# Substitutions in a minibinder against an acyl-CoA thioester hydrolase

The target is an acyl-CoA thioester hydrolase from Hymenobacter.

Target sequence: METPSAAAFRFSRLLTVQPQDIDELNHVNNVQYVRWVQDTAGAHWLTAYPPGEREQYIWVVREHRVQYRHPALLGEELRCTTWIGEVRGAQCQRFVRIERAQDGKLLCEAETQWVLLDPATKRPVRIEADVVARLWGPV

Starting binder, the first template: MLKPVVLVMKKGGKDYELRILYDSDDKSLKFYYYIDGEQKVKLKVDLRKNSLKQVVKKLKKEFEKKGLNLKEFISEEELEKTLKKLVESAQ

Modelled complex:
Amino acid sequence: METPSAAAFRFSRLLTVQPQDIDELNHVNNVQYVRWVQDTAGAHWLTAYPPGEREQYIWVVREHRVQYRHPALLGEELRCTTWIGEVRGAQCQRFVRIERAQDGKLLCEAETQWVLLDPATKRPVRIEADVVARLWGPV
Amino acid sequence: MLKPVVLVMKKGGKDYELRILYDSDDKSLKFYYYIDGEQKVKLKVDLRKNSLKQVVKKLKKEFEKKGLNLKEFISEEELEKTLKKLVESAQ
């Protein structure tokens, strides 16, 4: 008899370190990791909310907590993985891990507090379960 | 605070998924059931008014309204056990 299994929900994407990501010291600029963190969150959101639906939501970052573990080098392929944590009030906790695709080495990890705003008033609004339900499933 | 459990099954070439969200602020359980990505069942049950056994019965009835059989996805006993773990983990 078949029974359902629990799924670990995570969204992943690949990117390759480009010349413009590297500073004059031949290291990825630390601000660039934050850009990748936000882009990965955005990519996940777009899998659940296509154009036309997503315009009714405005998300802003309240806080990033970023830990830099090891440098990324020019030409390396990175696996950026994200998932949702706690959702409370208008705030949504999101995690991102950035790993070197070749060997799985953790390069950077982040925790971001996202806030949902009303598009008309720009004030925080409660995140209802229906909003995030699409984000807590297999992709 | 919202806490999720996602249950999945592949059967007969189709993908079945039940997403369960526990909202500890209003003490409710919300269910979203998908077949091949299409939502077939949606249900909210208030735990202040219902036992977990009653929640399982309500979900079973909601499946039946849609021409579906909950037992083909998960036994009532296993579902109740999953819900208990989910609610307890949020305390």

All structures and binding outcomes here are computed predictions, not assay results.

## 1. K71E

The binder's Lys71 sits in a loop and makes no steady contact with the target. K71E leaves predicted binding about the same, so the template stays. The glutamate only grazes target Met1, which suggests that its charge is too peripheral to matter.

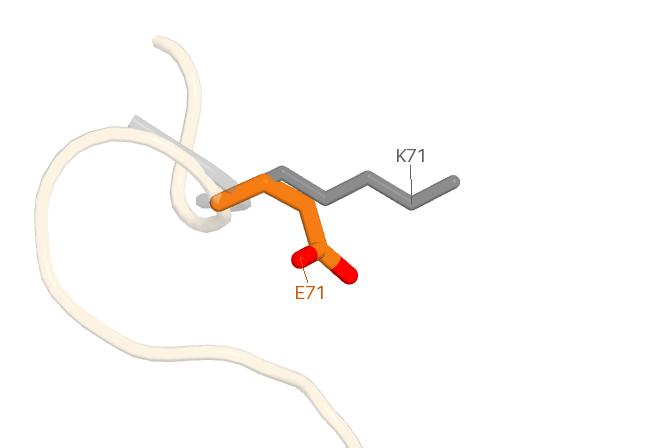
K71E, with the old side chain gray and the new one orange; target residues, blue in close-ups, are too distant to appear. These views use one predicted model apiece and draw its polar contacts as dashes; the text follows the consensus of the predictions, so the two can differ.

## 2. L2Y/M9K/R19I

In binder strand 1, Leu2 pairs its backbone with target Val87 and touches that residue, Ala129 and Trp136, while Met9 lies against target Glu2, Thr3 and Pro4. In strand 2, Arg19 hydrogen-bonds to the backbone of target Ala133 and touches Trp136 and Gly137. The bottom line on L2Y/M9K/R19I is poorer predicted binding, and the mutant is dropped. It cannot be placed reliably on the target, and no single substitution can be blamed.

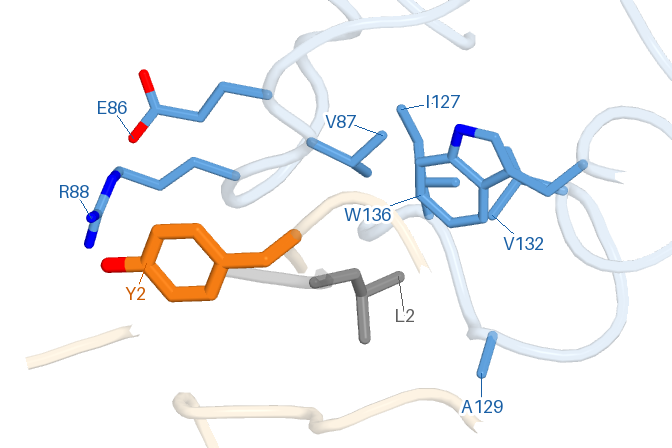
L2Y, with the mutant laid onto the template's pose near target Val87, Ala129, Val132 and Trp136.

## 3. L7G

Leu7, in binder strand 1, rests against target Pro4 and Ala6. For binding, L7G is predicted to be harmful, so leucine stays. The mutant's pose is uncertain, but glycine removes the packing side chain and may loosen a strand that pairs with the target.

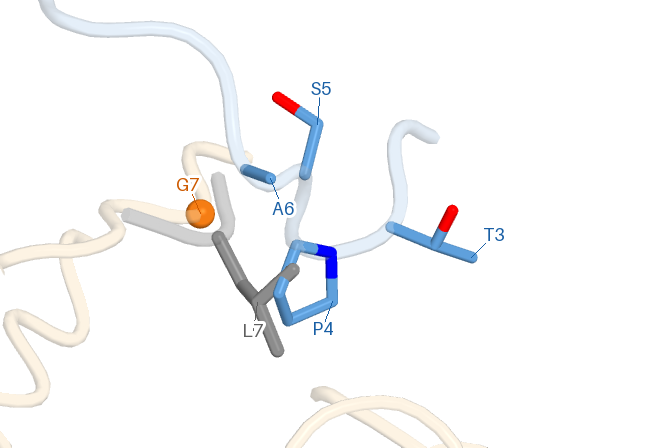
L7G beside target Thr3, Pro4, Ser5 and Ala6.

## 4. I74F

The binder's Ile74 reaches target Pro4 from a loop. I74F makes the design bind worse in the prediction and is not kept. No dependable binding geometry emerges; the larger ring may fit poorly in the space that isoleucine fills.

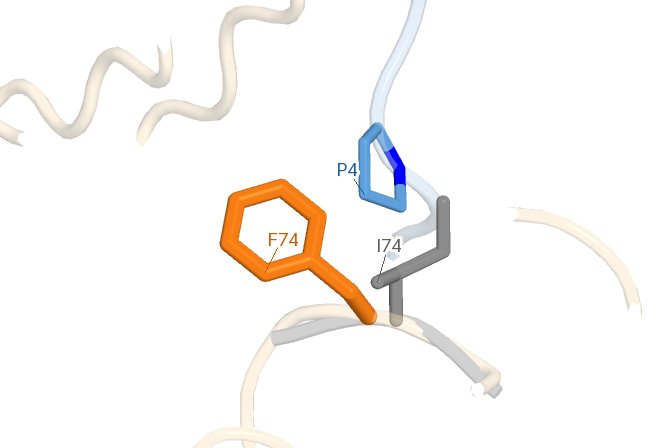
I74F next to target Pro4.

## 5. L2V

This mutant changes only the binder's Leu2, which touches target Val87, Ala129 and Trp136. The computed verdict on L2V is poorer binding, and the template stands. The new contacts are uncertain, though valine may be too short to reach the same nonpolar surface.

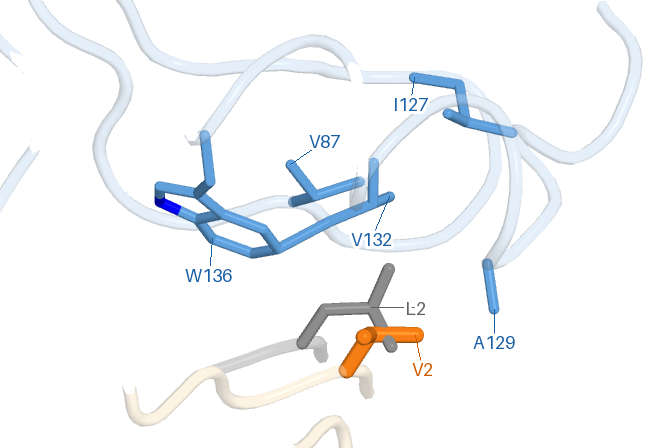
L2V among target Val87, Ile127, Ala129, Val132 and Trp136.

## 6. M9T

The binder's Met9 runs along target Glu2, Thr3 and Pro4. M9T harms predicted binding, so methionine remains. Threonine has less reach, but without a trustworthy pose the contacts cannot explain the loss.

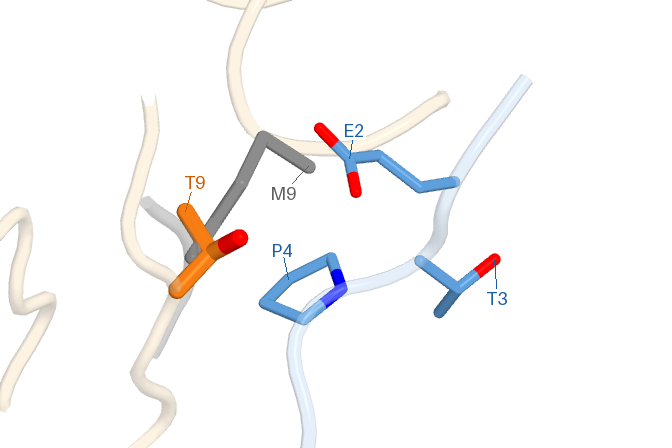
M9T alongside target Glu2, Thr3 and Pro4.

## 7. E17D

Glu17, in binder strand 2, leans on target Pro138. E17D is predicted to make the design bind better, and the mutant becomes the template. Aspartate keeps the charge and the Pro138 contact with a shorter side chain. Elsewhere, binder Leu21 trades target Trp136 for Val132, and binder Tyr32 gains contact with target Ala129 and a hydrogen bond to the Asp130 backbone. The benefit may come from this resettling.

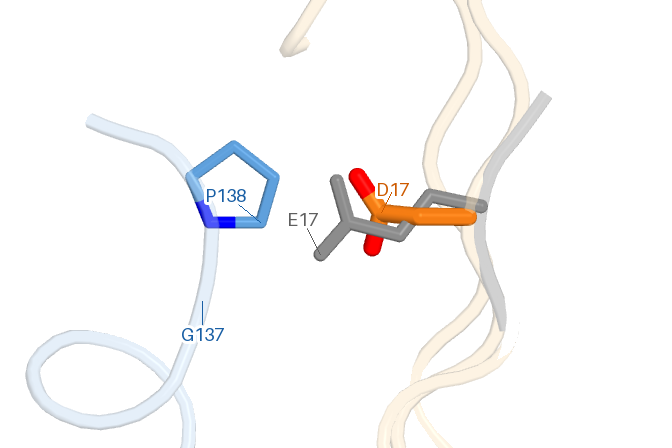
E17D near target Gly137 and Pro138.

## 8. P4F

The binder's own Pro4, in strand 1, sits against target Trp136. On balance, P4F leaves predicted binding unaffected, and proline stays. Phenylalanine also touches Trp136, as binder Leu2 and Leu21 now do, and binder Lys3 forms a salt bridge with target Glu86. Contacts lost at target Val132 and Ala129 may offset these gains.

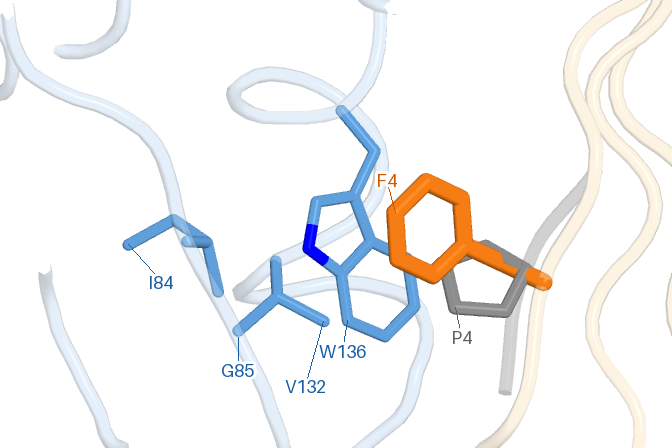
P4F with target Ile84, Gly85, Val132 and Trp136.

## 9. K30F

Lys30, in binder strand 3, touches target Ala129. For modelled binding, K30F is beneficial, and it joins the template. Phenylalanine has the same partner, so a plausible reason is that a nonpolar ring covers alanine's methyl group better than a flexible, charged chain does.

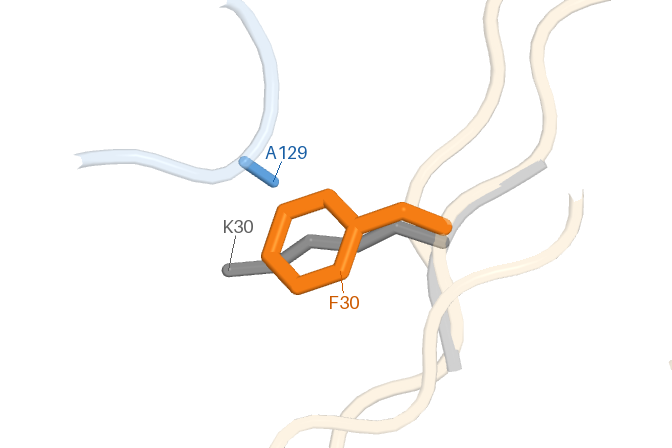
K30F facing target Ala129.

## 10. F30I

The template now presents Phe30 to target Ala129. F30I makes it a worse binder in the computation, so phenylalanine stays. Isoleucine still reaches Ala129, which suggests that size or shape matters as well as nonpolar character.

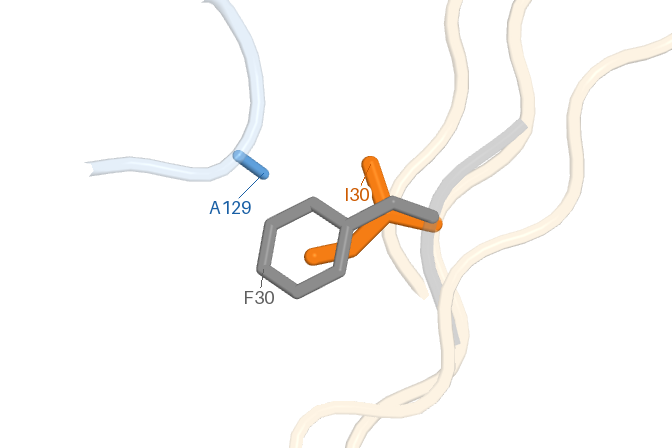
F30I beside target Ala129.

## 11. L21V

Leu21, in binder strand 2, contacts target Val132, Ala133 and Trp136. The upshot of L21V is improved predicted binding, and it is carried forward. Valine meets Ala129, Val132 and Ala133 on the target helix, while binder Leu2 gains target Ile127 and Glu128, and binder Pro4 gains Val132. The smaller side chain may let the sheet sit closer, outweighing the loss of a hydrogen bond and a salt bridge from binder Tyr32 and Lys42 to target Asp130.

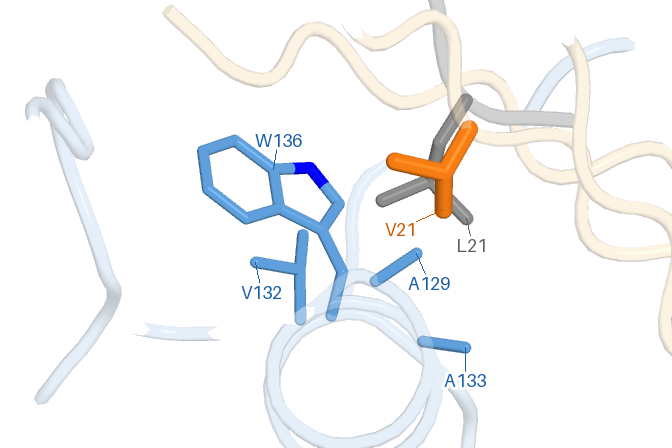
L21V against target Ala129, Val132, Ala133 and Trp136.

## 12. P4H

Binder Pro4 now touches both Val132 and Trp136 of the target. P4H is inconsequential for predicted binding and is not adopted. Histidine keeps only Trp136, and binder Leu2 shifts toward that residue and away from target Ile127 and Glu128. As with phenylalanine here, the interface seems to rearrange without net benefit.

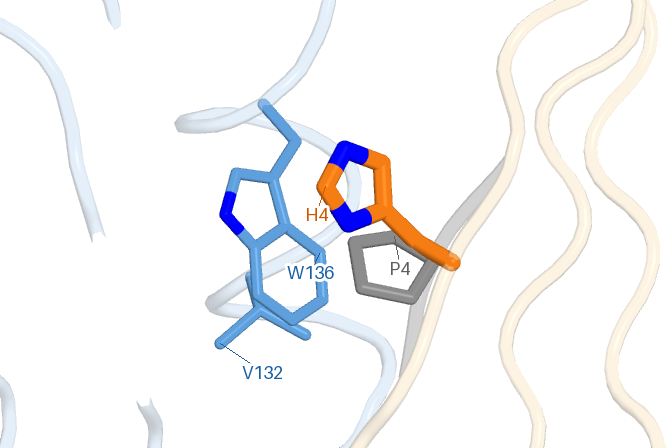
P4H near target Val132 and Trp136.

## 13. V6R/M9F/D26E

Val6, in binder strand 1, pairs its backbone with target Ala7 and touches target Phe9 and Trp136. Binder Met9 lies along target Glu2 to Pro4, and binder Asp26, in a loop, has no steady partner. Together, V6R/M9F/D26E make the design bind better in the prediction, and all three enter the template.

Arg6 keeps the backbone pairing and stretches across target Trp136, Gly137 and Pro138. The new phenylalanine retains methionine's partners, while Glu26 comes near the like-charged target Glu128. Binder Tyr32 and Lys42 recover their lost bonds to target Asp130. Those bonds and arginine's reach may help, but no substitution can be credited alone.

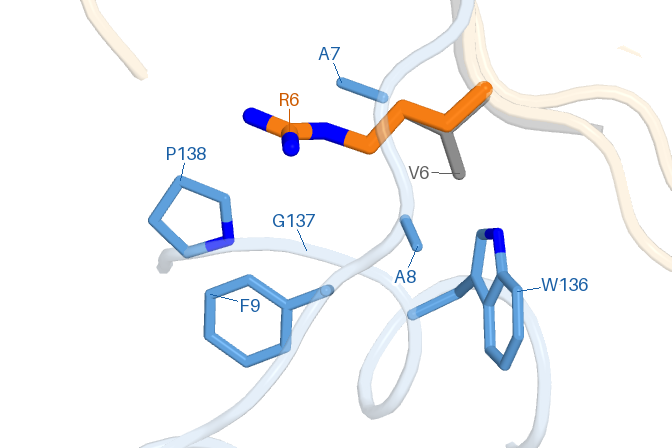
V6R with target Ala7, Phe9, Trp136, Gly137 and Pro138.

## 14. Y32G

Tyr32, in binder strand 3, hydrogen-bonds to the backbone and side chain of target Asp130 and presses against Asp130 and Ala133. The bottom line on Y32G is far poorer predicted binding, so tyrosine stays. Glycine makes no lasting contact, and new contacts from binder Arg19 and Phe30 do not compensate. Lost packing, lost hydrogen bonds and a floppier strand probably all contribute.

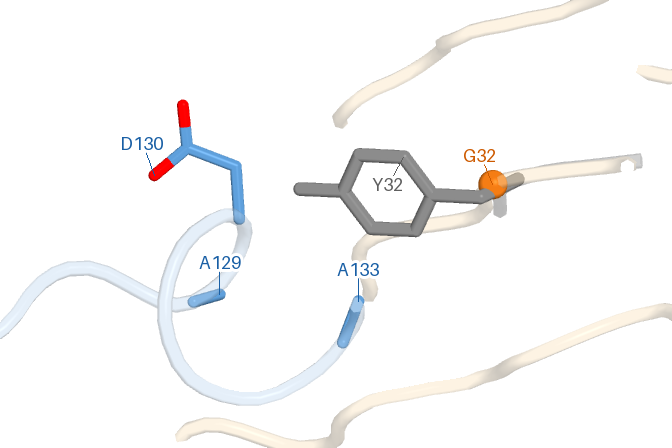
Y32G opposite target Ala129, Asp130 and Ala133.

## 15. F9D

Binder Phe9 covers target Glu2, Thr3 and Pro4. For computed binding, F9D is of little consequence, and the template keeps phenylalanine. Aspartate holds on to target Pro4 but sits near the negative charge of target Glu2. The ring therefore seems dispensable in this template, and the contacts do not explain why aspartate is tolerated when threonine earlier was not.

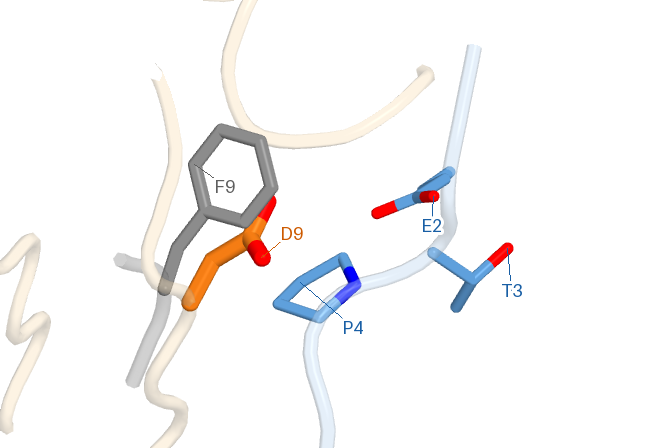
F9D alongside target Glu2, Thr3 and Pro4.

## 16. D17E

Binder Asp17 now only brushes target Pro138. With the reversion D17E, the design is expected to bind no differently, and aspartate stays. Glutamate makes only glancing contact with target Gly137 and Pro138. Aspartate's earlier advantage may have faded as this position lost its hold on the target.

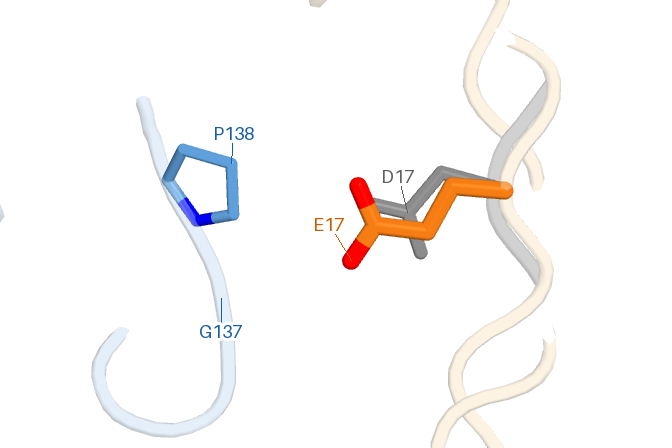
D17E near target Gly137 and Pro138.

## 17. L2E

Binder Leu2 pairs with the backbone of target Val87 and nestles among Val87, Ile127, Glu128 and Val132. The verdict on L2E is much poorer predicted binding, and leucine is retained. Glutamate scarcely reaches Val132, and binder Met1 takes over the backbone pairing, leaving target Glu86 and Arg88. The strand's tip probably shifts to avoid burying a charge in a largely nonpolar site.

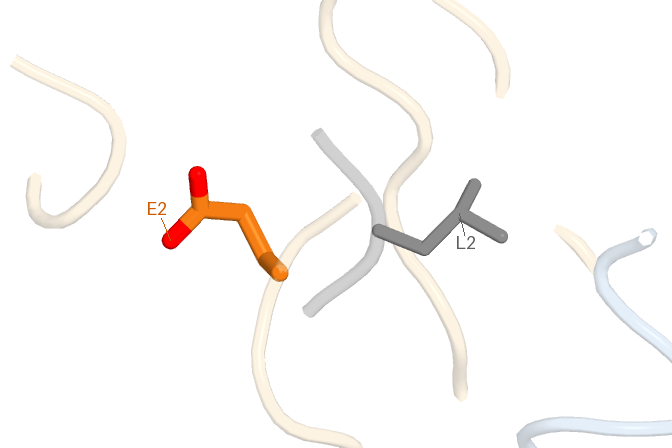
L2E, with the template laid onto the mutant's pose and no target residue near enough to draw.

## 18. F30L

Binder Phe30 rests on target Ala129. F30L is detrimental to modelled binding and is set aside. Leucine still touches Ala129, but binder Val21 loses target Val132, and binder Arg19 trades packing against target Pro138 for a hydrogen bond to the Gly137 backbone. Taken with F30I, this suggests that a flat ring suits the site better than a branched chain.

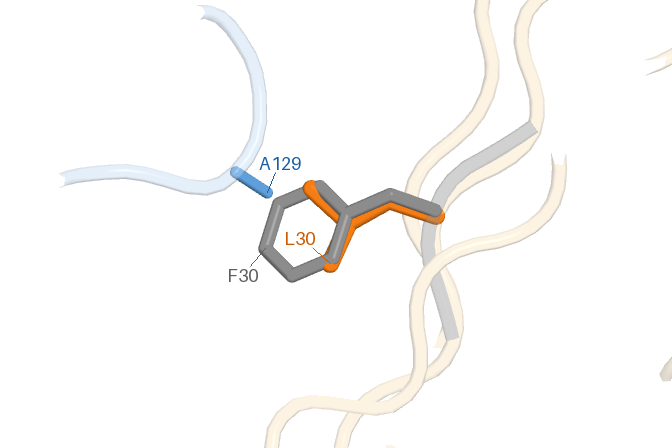
F30L facing target Ala129.

## 19. Q54S

Gln54, in the binder's first helix, has no stable target contact. Q54S leaves predicted binding unaffected, and the template is unchanged. Serine makes no steady contact either, which probably explains the result.

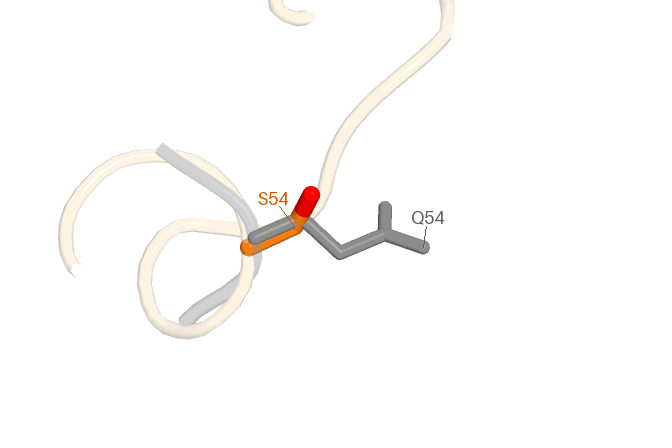
Q54S, with no target residue close enough to show.

## What the predictions favor

The best design is mutant 13, which carries V6R/M9F/E17D/L21V/D26E/K30F. It is predicted to bind far better than the starting binder, with a confidently modelled interface.

Its sequence: MLKPVRLVFKKGGKDYDLRIVYDSDEKSLFFYYYIDGEQKVKLKVDLRKNSLKQVVKKLKKEFEKKGLNLKEFISEEELEKTLKKLVESAQ

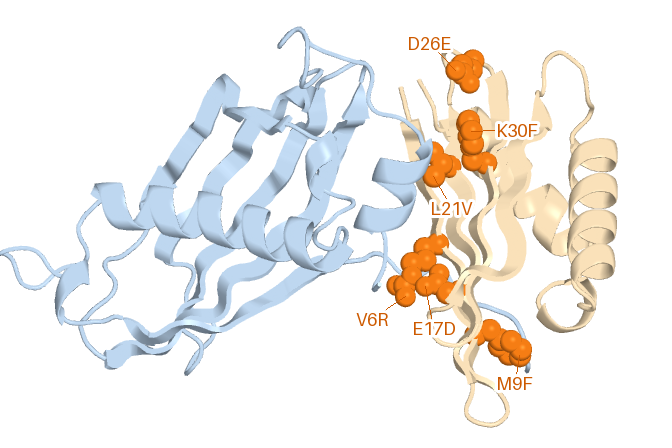
The final complex, with the target pale blue, the binder pale orange and side chains that differ from the start as orange spheres.

The predictions favor a binder whose first strand pairs with the target backbone, through position 2 at target Val87 and positions 6 and 8 at target Ala7 and Ser5. Leucine at position 2 fills the nonpolar patch beside Val87, while binder Leu7 and Ile74 hold the target's N-terminal loop.

Against the target helix, they favor a compact valine at binder position 21, an aromatic ring at 30 over target Ala129, and a tyrosine at 32 that both packs against and hydrogen-bonds to target Asp130. The best design also lays Arg6 and Arg19 along the target's C-terminal end and forms salt bridges from Lys42 to target Asp130 and from Asp23 and Asp25 to target Arg126, though none of these is tested alone.

The predictions disfavor valine or glutamate at binder position 2, glycine at 7 or 32, isoleucine or leucine at 30, and phenylalanine at 74. Position 4 accepts larger rings without gain, and the effects at 9 and 17 appear to depend on the surrounding design.